The starting design was an 87-residue minibinder that lay with its third and fourth helices against a helical surface of DNA gyrase subunit A from Micrococcaceae. Every structure and binding effect described here was computed, and none was measured.

Target sequence, possibly a single domain of the protein: MNHDERQLREELSILEALLQAMDRRGEVFQAIEDSEDVDEAIQRVGQLLGVGAIESRAVLDLQARRLTRDQRRKSAFRANELRSLLLNDL

Starting binder: SEEFRRASERFRQAREEGDPERKAEALRALIRLMREALERGDYDRAEFIFDTTLDGFPPGDKDPEVREAIAEFFRLYIRLLRAKKNQ

Computed backbone of the complex, before any changes:
Amino acid sequence: MNHDERQLREELSILEALLQAMDRRGEVFQAIEDSEDVDEAIQRVGQLLGVGAIESRAVLDLQARRLTRDQRRKSAFRANELRSLLLNDL
Amino acid sequence: SEEFRRASERFRQAREEGDPERKAEALRALIRLMREALERGDYDRAEFIFDTTLDGFPPGDKDPEVREAIAEFFRLYIRLLRAKKNQ
Repeated sequence: MNHDERQLREELSILEALLQAMDRRGEVFQAIEDSEDVDEAIQRVGQLLGVGAIESRAVLDLQARRLTRDQRRKSAFRANELRSLLLNDL
Repeated sequence: SEEFRRASERFRQAREEGDPERKAEALRALIRLMREALERGDYDRAEFIFDTTLDGFPPGDKDPEVREAIAEFFRLYIRLLRAKKNQ
């Protein structure tokens, strides 16, 4: 399997996780709310959706973007801080 | 831009009417604008288009044309994330 095929398979896996998370938005949100930190949220979302950490990080970034402007100012998971922490490995 | 504003308004109206064909068409117009921004390296613009469009997504849309448009939108999102990492 060449580098381009691995990259495409990874992108497909992330895409499918994002679509599943959109279909199960409430469950994903609850898993995040039940978590004490980002590492636990990654684990819970991964278990919920049946995916690995890379996919879970993308889902968490998507959820962070869904916050309203006012909620983003008040959120314990600030969108910029969460995106920086979660996307360094992508 | 005037084109973005019109596409966003079409998407809003299609969502209110429950018209999946018009919803997919409006999404595809927004996707084109986001893709064009990515291609010229205007990542702030691409991100603005994505975030604004994402606010309008209903959960659980089952129409195949709408879902395909959403999938393409997410493919551009993945490209945006990787492009910003390389800034």

On helix 4, the binder's Ile70, Phe74, Tyr77 and Ile78 covered a hydrophobic patch formed by the target's Ile14, Leu15, Leu18, Leu19, Met22 and Leu62. At either end, the binder's Arg67 and Arg82 paired with acidic target residues. On helix 3, its Glu47 and Asp51 formed salt bridges with the target's Arg65. Each design was made from the best one so far, called the parent.

The first design combined F74A and R75F on helix 4. Phe74 had contacted the target's Leu15, Leu18, Leu19, Met22 and Leu62, while Arg75 had rested on that same Leu15. Carrying both changes, the binder was predicted to attach far less firmly, and it had no reliable pose. Alanine probably left a hollow over the patch, though either change could have contributed.

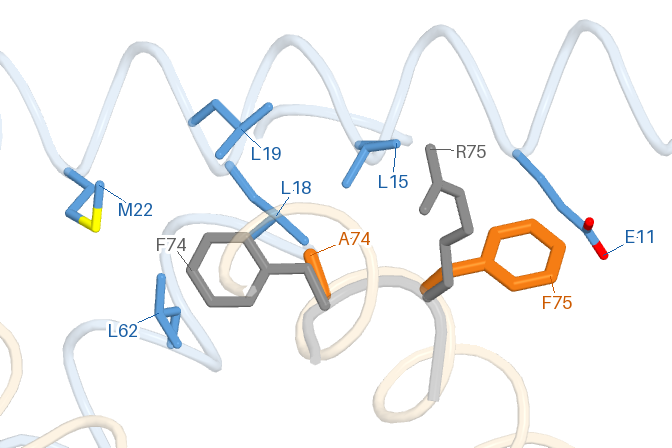
F74A and R75F laid onto the parent's pose, with old side chains gray, new ones orange and target residues, including Leu15, Leu18 and Met22, blue. In every panel, a dashed line is a polar contact in that particular model; a bond that most other predictions lack is treated as absent in the text.

The next design paired F50Y on helix 3 with K85R on helix 4. Phe50 had lain against the target's Leu62 and Arg65, and Lys85 had touched the target's Leu90 and hydrogen-bonded to its backbone. In the prediction, the pair seemed to diminish affinity greatly. No dependable placement emerged, so the effects of the added hydroxyl and the bulkier cation could not be separated.

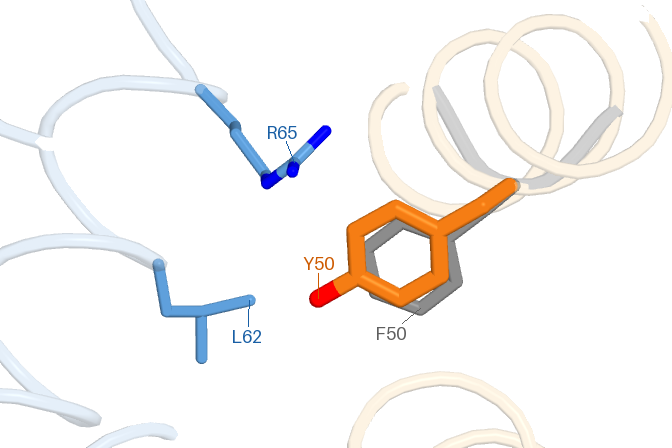
F50Y overlaid on the parent's pose, beside the target's Leu62 and Arg65.

K85A removed the long side chain that had reached the target's Leu90. This variant was expected to show weaker binding than the parent. Ala85 kept no steady contact, although the binder's Ile78 and Arg82 now met the target's Glu11 and Gln7, respectively. Those gains apparently did not repay the lost packing and hydrogen bond.

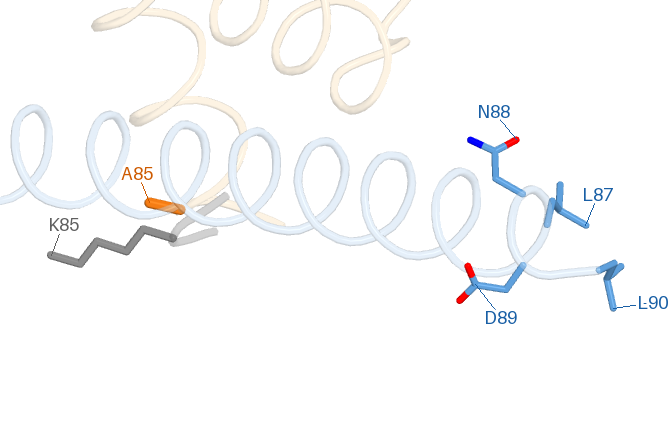
K85A near the target's Leu87, Asn88, Asp89 and Leu90.

Y77E replaced the helix 4 tyrosine that had leaned on the target's Leu18 and Arg65 and hydrogen-bonded to its Asp61. With this change, the binder was predicted to attach much less firmly. It could not be placed with confidence. Glutamate likely gave up the ring's packing while bringing a negative charge toward the target's aspartate.

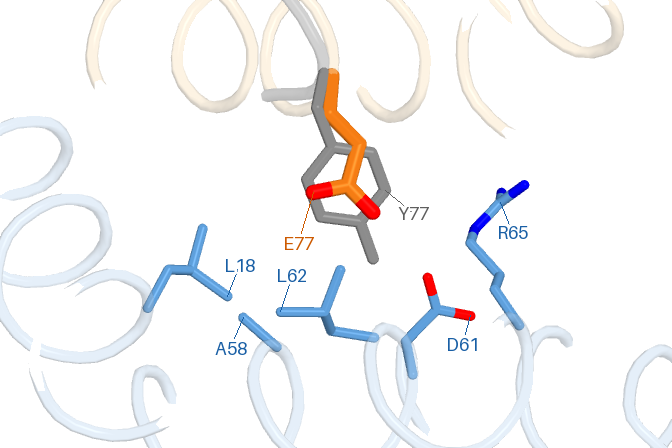
Y77E laid onto the parent's pose among the target's Leu18, Asp61, Leu62 and Arg65.

F57D and Y77I altered two aromatic residues. Phe57, in the loop between helices 3 and 4, had touched the target's Met22, and Tyr77 had engaged its Leu18, Asp61 and Arg65. The pair seemed to diminish computed affinity. Asp57 only grazed the target's Arg25, and Ile77 had no lasting contact. The binder's Asp51 gained a salt bridge to the target's Arg69, while its Leu54 traded packing on the target's Leu62 and Arg66 for a backbone hydrogen bond to the latter. The new polar contacts probably did not offset the lost hydrophobic ones.

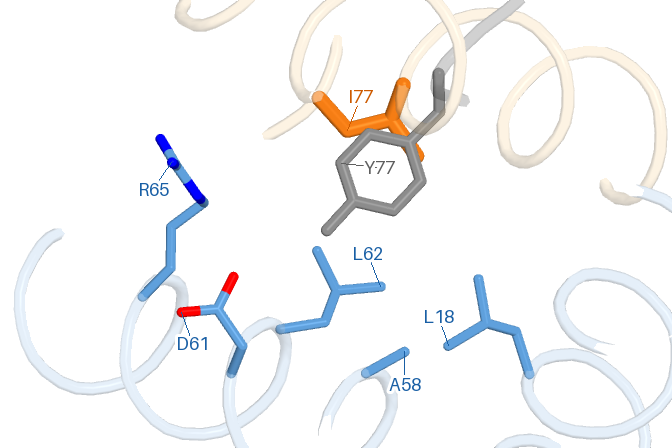
Y77I with the target's Leu18, Asp61, Leu62 and Arg65.

I70R and R82H both fell on helix 4. Ile70 had covered the target's Met22, and Arg82 had formed salt bridges with its Glu10 and Glu11. The variant was expected to bind far more weakly than the parent, and no trustworthy pose was found. Either change was a plausible cause: arginine brought charge to a hydrophobic contact, and the shorter, mostly neutral histidine was a poor partner for two glutamates.

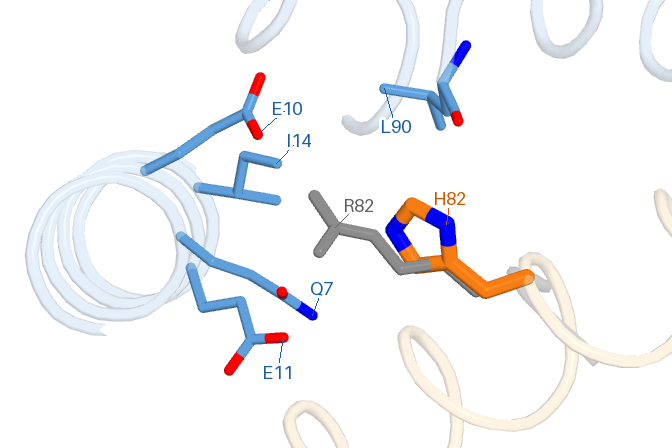
R82H overlaid on the parent's pose, near the target's Gln7, Glu10 and Glu11.

R75Q changed only the arginine that had rested on the target's Leu15. Carrying it, the binder was predicted to attach far less firmly, with no settled pose. That one contact did not explain so large an effect. The positive charge may have mattered, given the target's nearby Glu11.

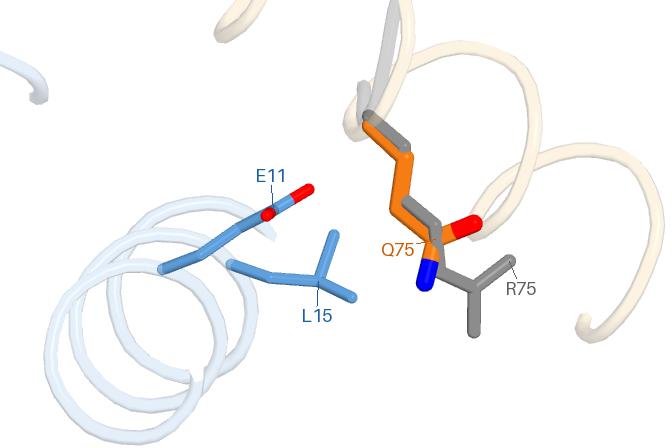
R75Q beside the target's Glu11 and Leu15.

F50Y alone added a hydroxyl to the ring lying against the target's Leu62 and Arg65. It seemed to reduce modelled affinity sharply, and the binder's position became uncertain. This change was thus enough to cause a large loss without K85R. The site may have lacked room for a longer, more polar side chain.

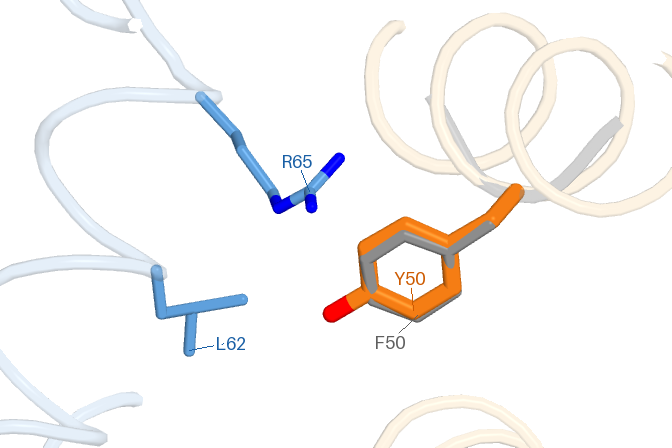
F50Y laid onto the parent's pose, with the target's Leu62 and Arg65.

F50L put leucine in place of that same ring beside the target's Leu62 and Arg65. The variant was expected to show stronger binding, and it became the parent. Leu50 kept only the contact with that arginine. The binder's Tyr77 shifted its packing from the target's Arg65 to Leu62 and gained a hydrogen bond to the target's Ala58 backbone, while the binder's Asp55 formed a salt bridge with the target's Arg69. A smaller hydrophobic residue perhaps let its neighbours settle better, consistent with tyrosine being too large.

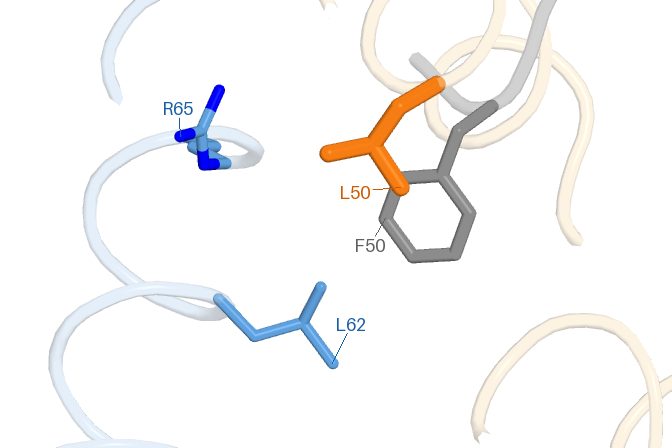
F50L next to the target's Leu62 and Arg65.

On this parent, D51E was combined with Y77I. Asp51 on helix 3 had paired with the target's Arg65. Tyr77 had contacted the target's Leu18 and Leu62, with hydrogen bonds to its Asp61 and the backbones of its Ala58 and Leu62. So changed, the binder was predicted to attach much less firmly. Glu51 kept the salt bridge, but Ile77 only brushed the target's Leu62, and the binder's Lys84 came close to the target's like-charged Arg65. Losing the ring's reach was the likelier cause, though it was not isolated.

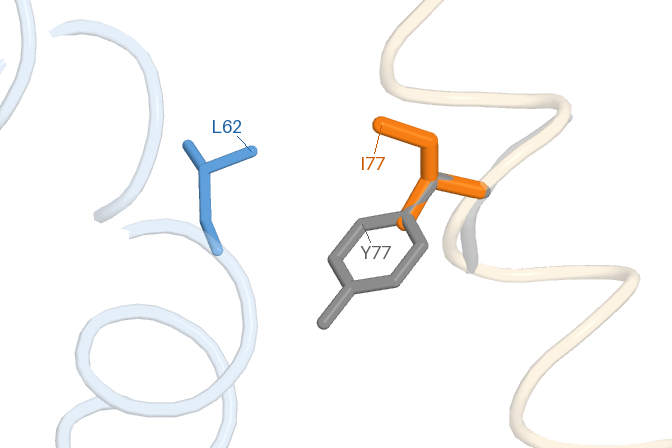
Y77I beside the target's Leu62, with the parent laid onto the new pose.

Another design joined P59W to Y77D. Pro59 in the loop had rested on the target's Arg25, and Tyr77 had engaged its Leu18, Ala58, Asp61 and Leu62. Together they seemed to diminish predicted affinity greatly. Trp59 spread over the target's Met22, Arg25, Leu62 and Arg66, but Asp77 sat near the target's Asp61, and the binder's Asp55 lost salt bridges to the target's Arg69 and Arg73. Repulsion and lost contacts probably outweighed the added packing.

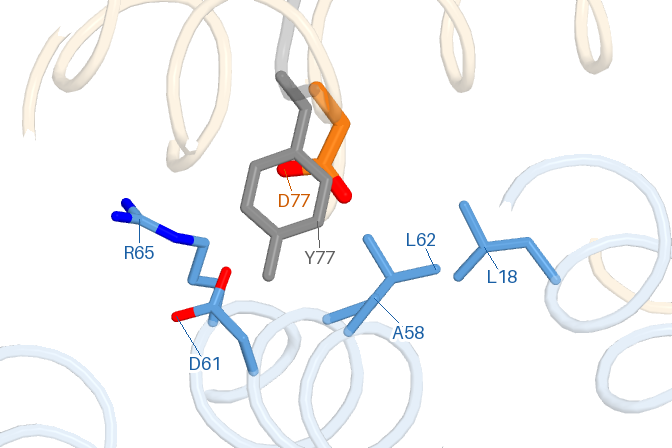
Y77D among the target's Leu18, Asp61, Leu62 and Arg65.

P59S and Y77I replaced the same proline on the target's Arg25 and the same tyrosine over its Leu18 and Leu62. This variant was expected to show far weaker binding than the parent, and it lacked a reliable pose. Serine may have loosened the loop, but every design with Ile77 had fared worse than its parent, which suggested a need for the ring.

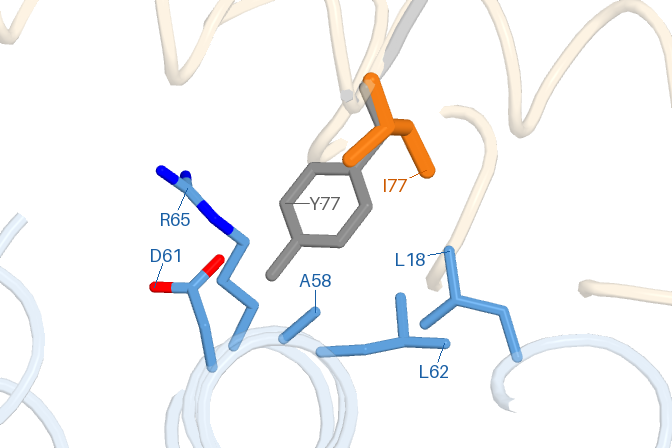
Y77I near the target's Leu18, Ala58, Asp61 and Leu62.

T52S and P58E lay at the interface's edge. Thr52 on helix 3 had scarcely reached the target's Arg69, and Pro58 in the loop had made no consistent contact. Carrying both, the binder was predicted to attach more firmly, and this design became the parent. Ser52 kept the faint contact, Glu58 grazed the target's Met22 and Arg25, and the binder's Leu54 gained a backbone hydrogen bond to the target's Arg66. A freer loop or an acid near arginine might have helped, but neither change could be credited alone.

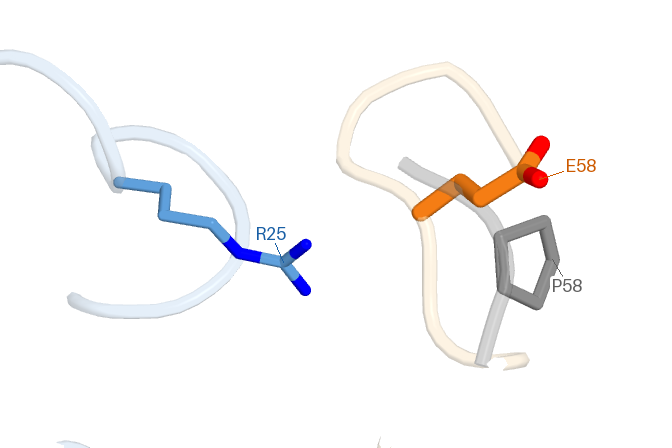
P58E beside the target's Arg25.

A71L and L81T followed on helix 4, where Ala71 had sat against the target's Leu19 and Leu81 had skimmed its Ala58 and Asp61. The pair seemed to leave computed affinity about intact and was not kept. Leu71 met the target's Leu15 instead, the binder's Phe74 lost its contact with that leucine, and Thr81 had no steady partner. Packing appeared to have been redistributed with little net gain.

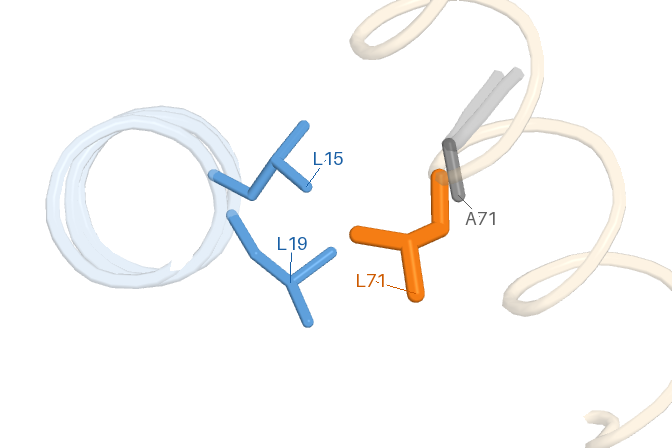
A71L with the target's Leu15 and Leu19.

D61E and Y77F came next. The binder's own Asp61, in the loop, had made no stable contact. Tyr77 had lain against the target's Leu18, Leu62 and Arg65, with hydrogen bonds to the target's Asp61 and nearby backbone. The variant was expected to bind more strongly than the parent and replaced it. Glu61 lightly touched the target's Asp23, while Phe77 packed against the target's Leu18, Asp61, Leu62 and Arg65 without those hydrogen bonds. The gain could not be assigned to either change, but the ring appeared to matter more than its hydroxyl.

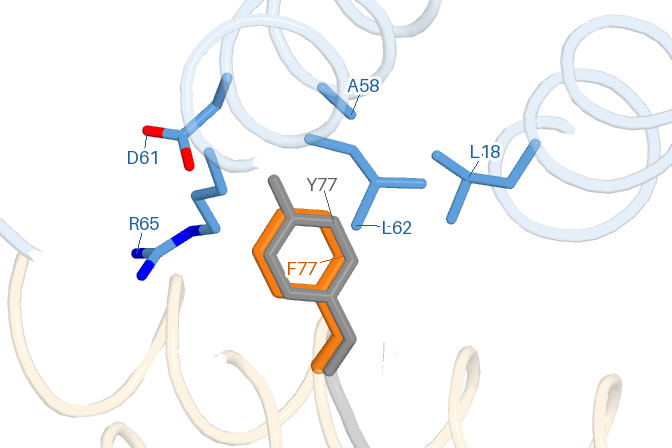
Y77F among the target's Leu18, Asp61, Leu62 and Arg65.

D44E lengthened a helix 3 aspartate that had no regular contact with the target. With it, the binder was predicted to attach about as firmly, and the parent stayed. Glu44 found no partner either, so keeping the same charge away from the interface probably altered little.

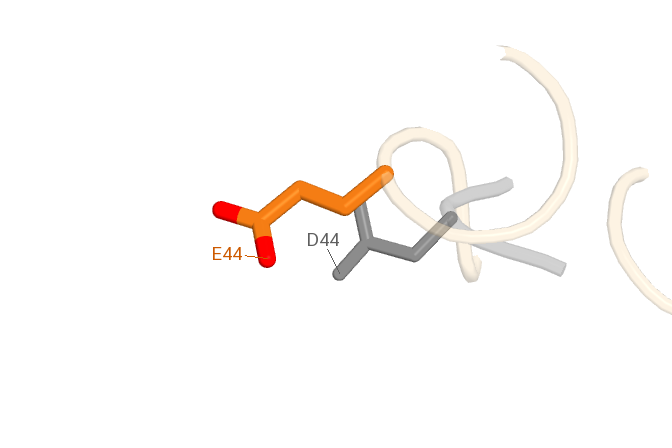
D44E, with no target residue close enough to be drawn.

G60N added a side chain to the loop glycine that had made a backbone hydrogen bond with the target's Asp23. It seemed to leave modelled affinity roughly unchanged and was not carried forward. Asn60 only brushed the target's Met22 and Asp23, suggesting that the hydrogen bond contributed little or was compensated.

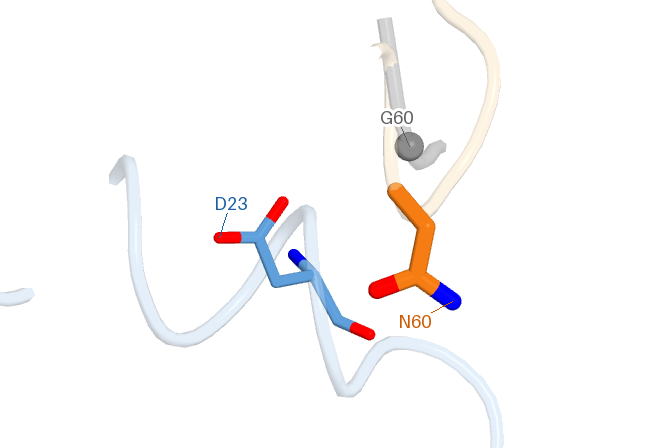
G60N beside the target's Asp23.

I78E replaced the helix 4 isoleucine that had nestled against the target's Ile14, Leu15 and Leu18. The variant was expected to show weaker binding than the parent. Glu78 lay against the target's Glu11 and Ile14, and the binder's Arg82 lost its salt bridge to the target's Glu10. An acid was probably ill suited to a hydrophobic spot bordered by glutamates.

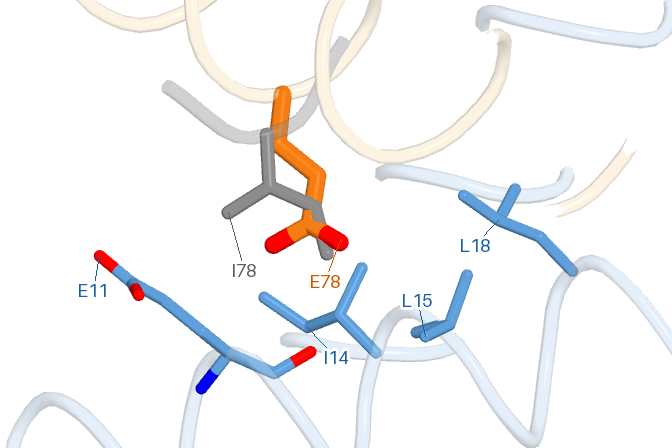
I78E with the target's Glu11, Ile14, Leu15 and Leu18.

The best design overall carried F50L, T52S, P58E, D61E and Y77F. It was predicted to bind far more strongly than the starting design, with a confidently modelled interface.

Final binder: SEEFRRASERFRQAREEGDPERKAEALRALIRLMREALERGDYDRAEFILDSTLDGFEPGEKDPEVREAIAEFFRLFIRLLRAKKNQ

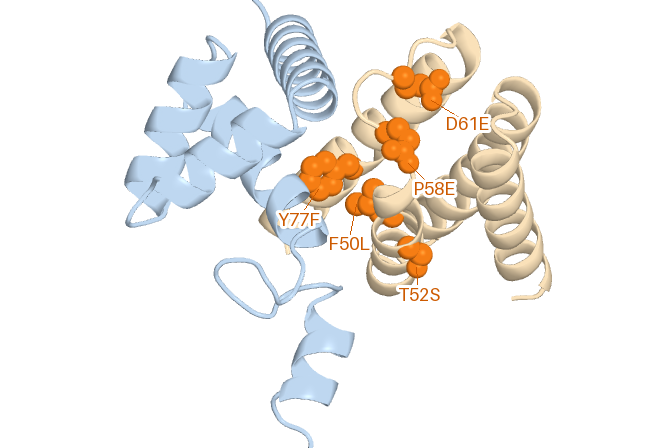
The whole final complex, with the target pale blue, the binder pale orange and side chains that differ from the start as orange spheres.

The predictions favored a hydrophobic face on binder helix 4, with Ile70, Phe74, Phe77 and Ile78 covering the patch around the target's Leu15, Leu18, Met22 and Leu62. Binder position 77 did best with an aromatic ring, and position 50 did better with leucine than with phenylalanine. Complementary charges framed this core: the binder's Glu47 and Asp51 faced the target's Arg65, Arg67 faced its Asp23, and Arg82 faced its Glu10 and Glu11. The binder's Arg75 and Lys85 were also worth keeping, whereas its positions 44 and 60 tolerated the changes tried. The predictions argued against tyrosine at 50 and acids at 77 or 78 and, from paired changes only, against alanine at 74 and isoleucine at 77.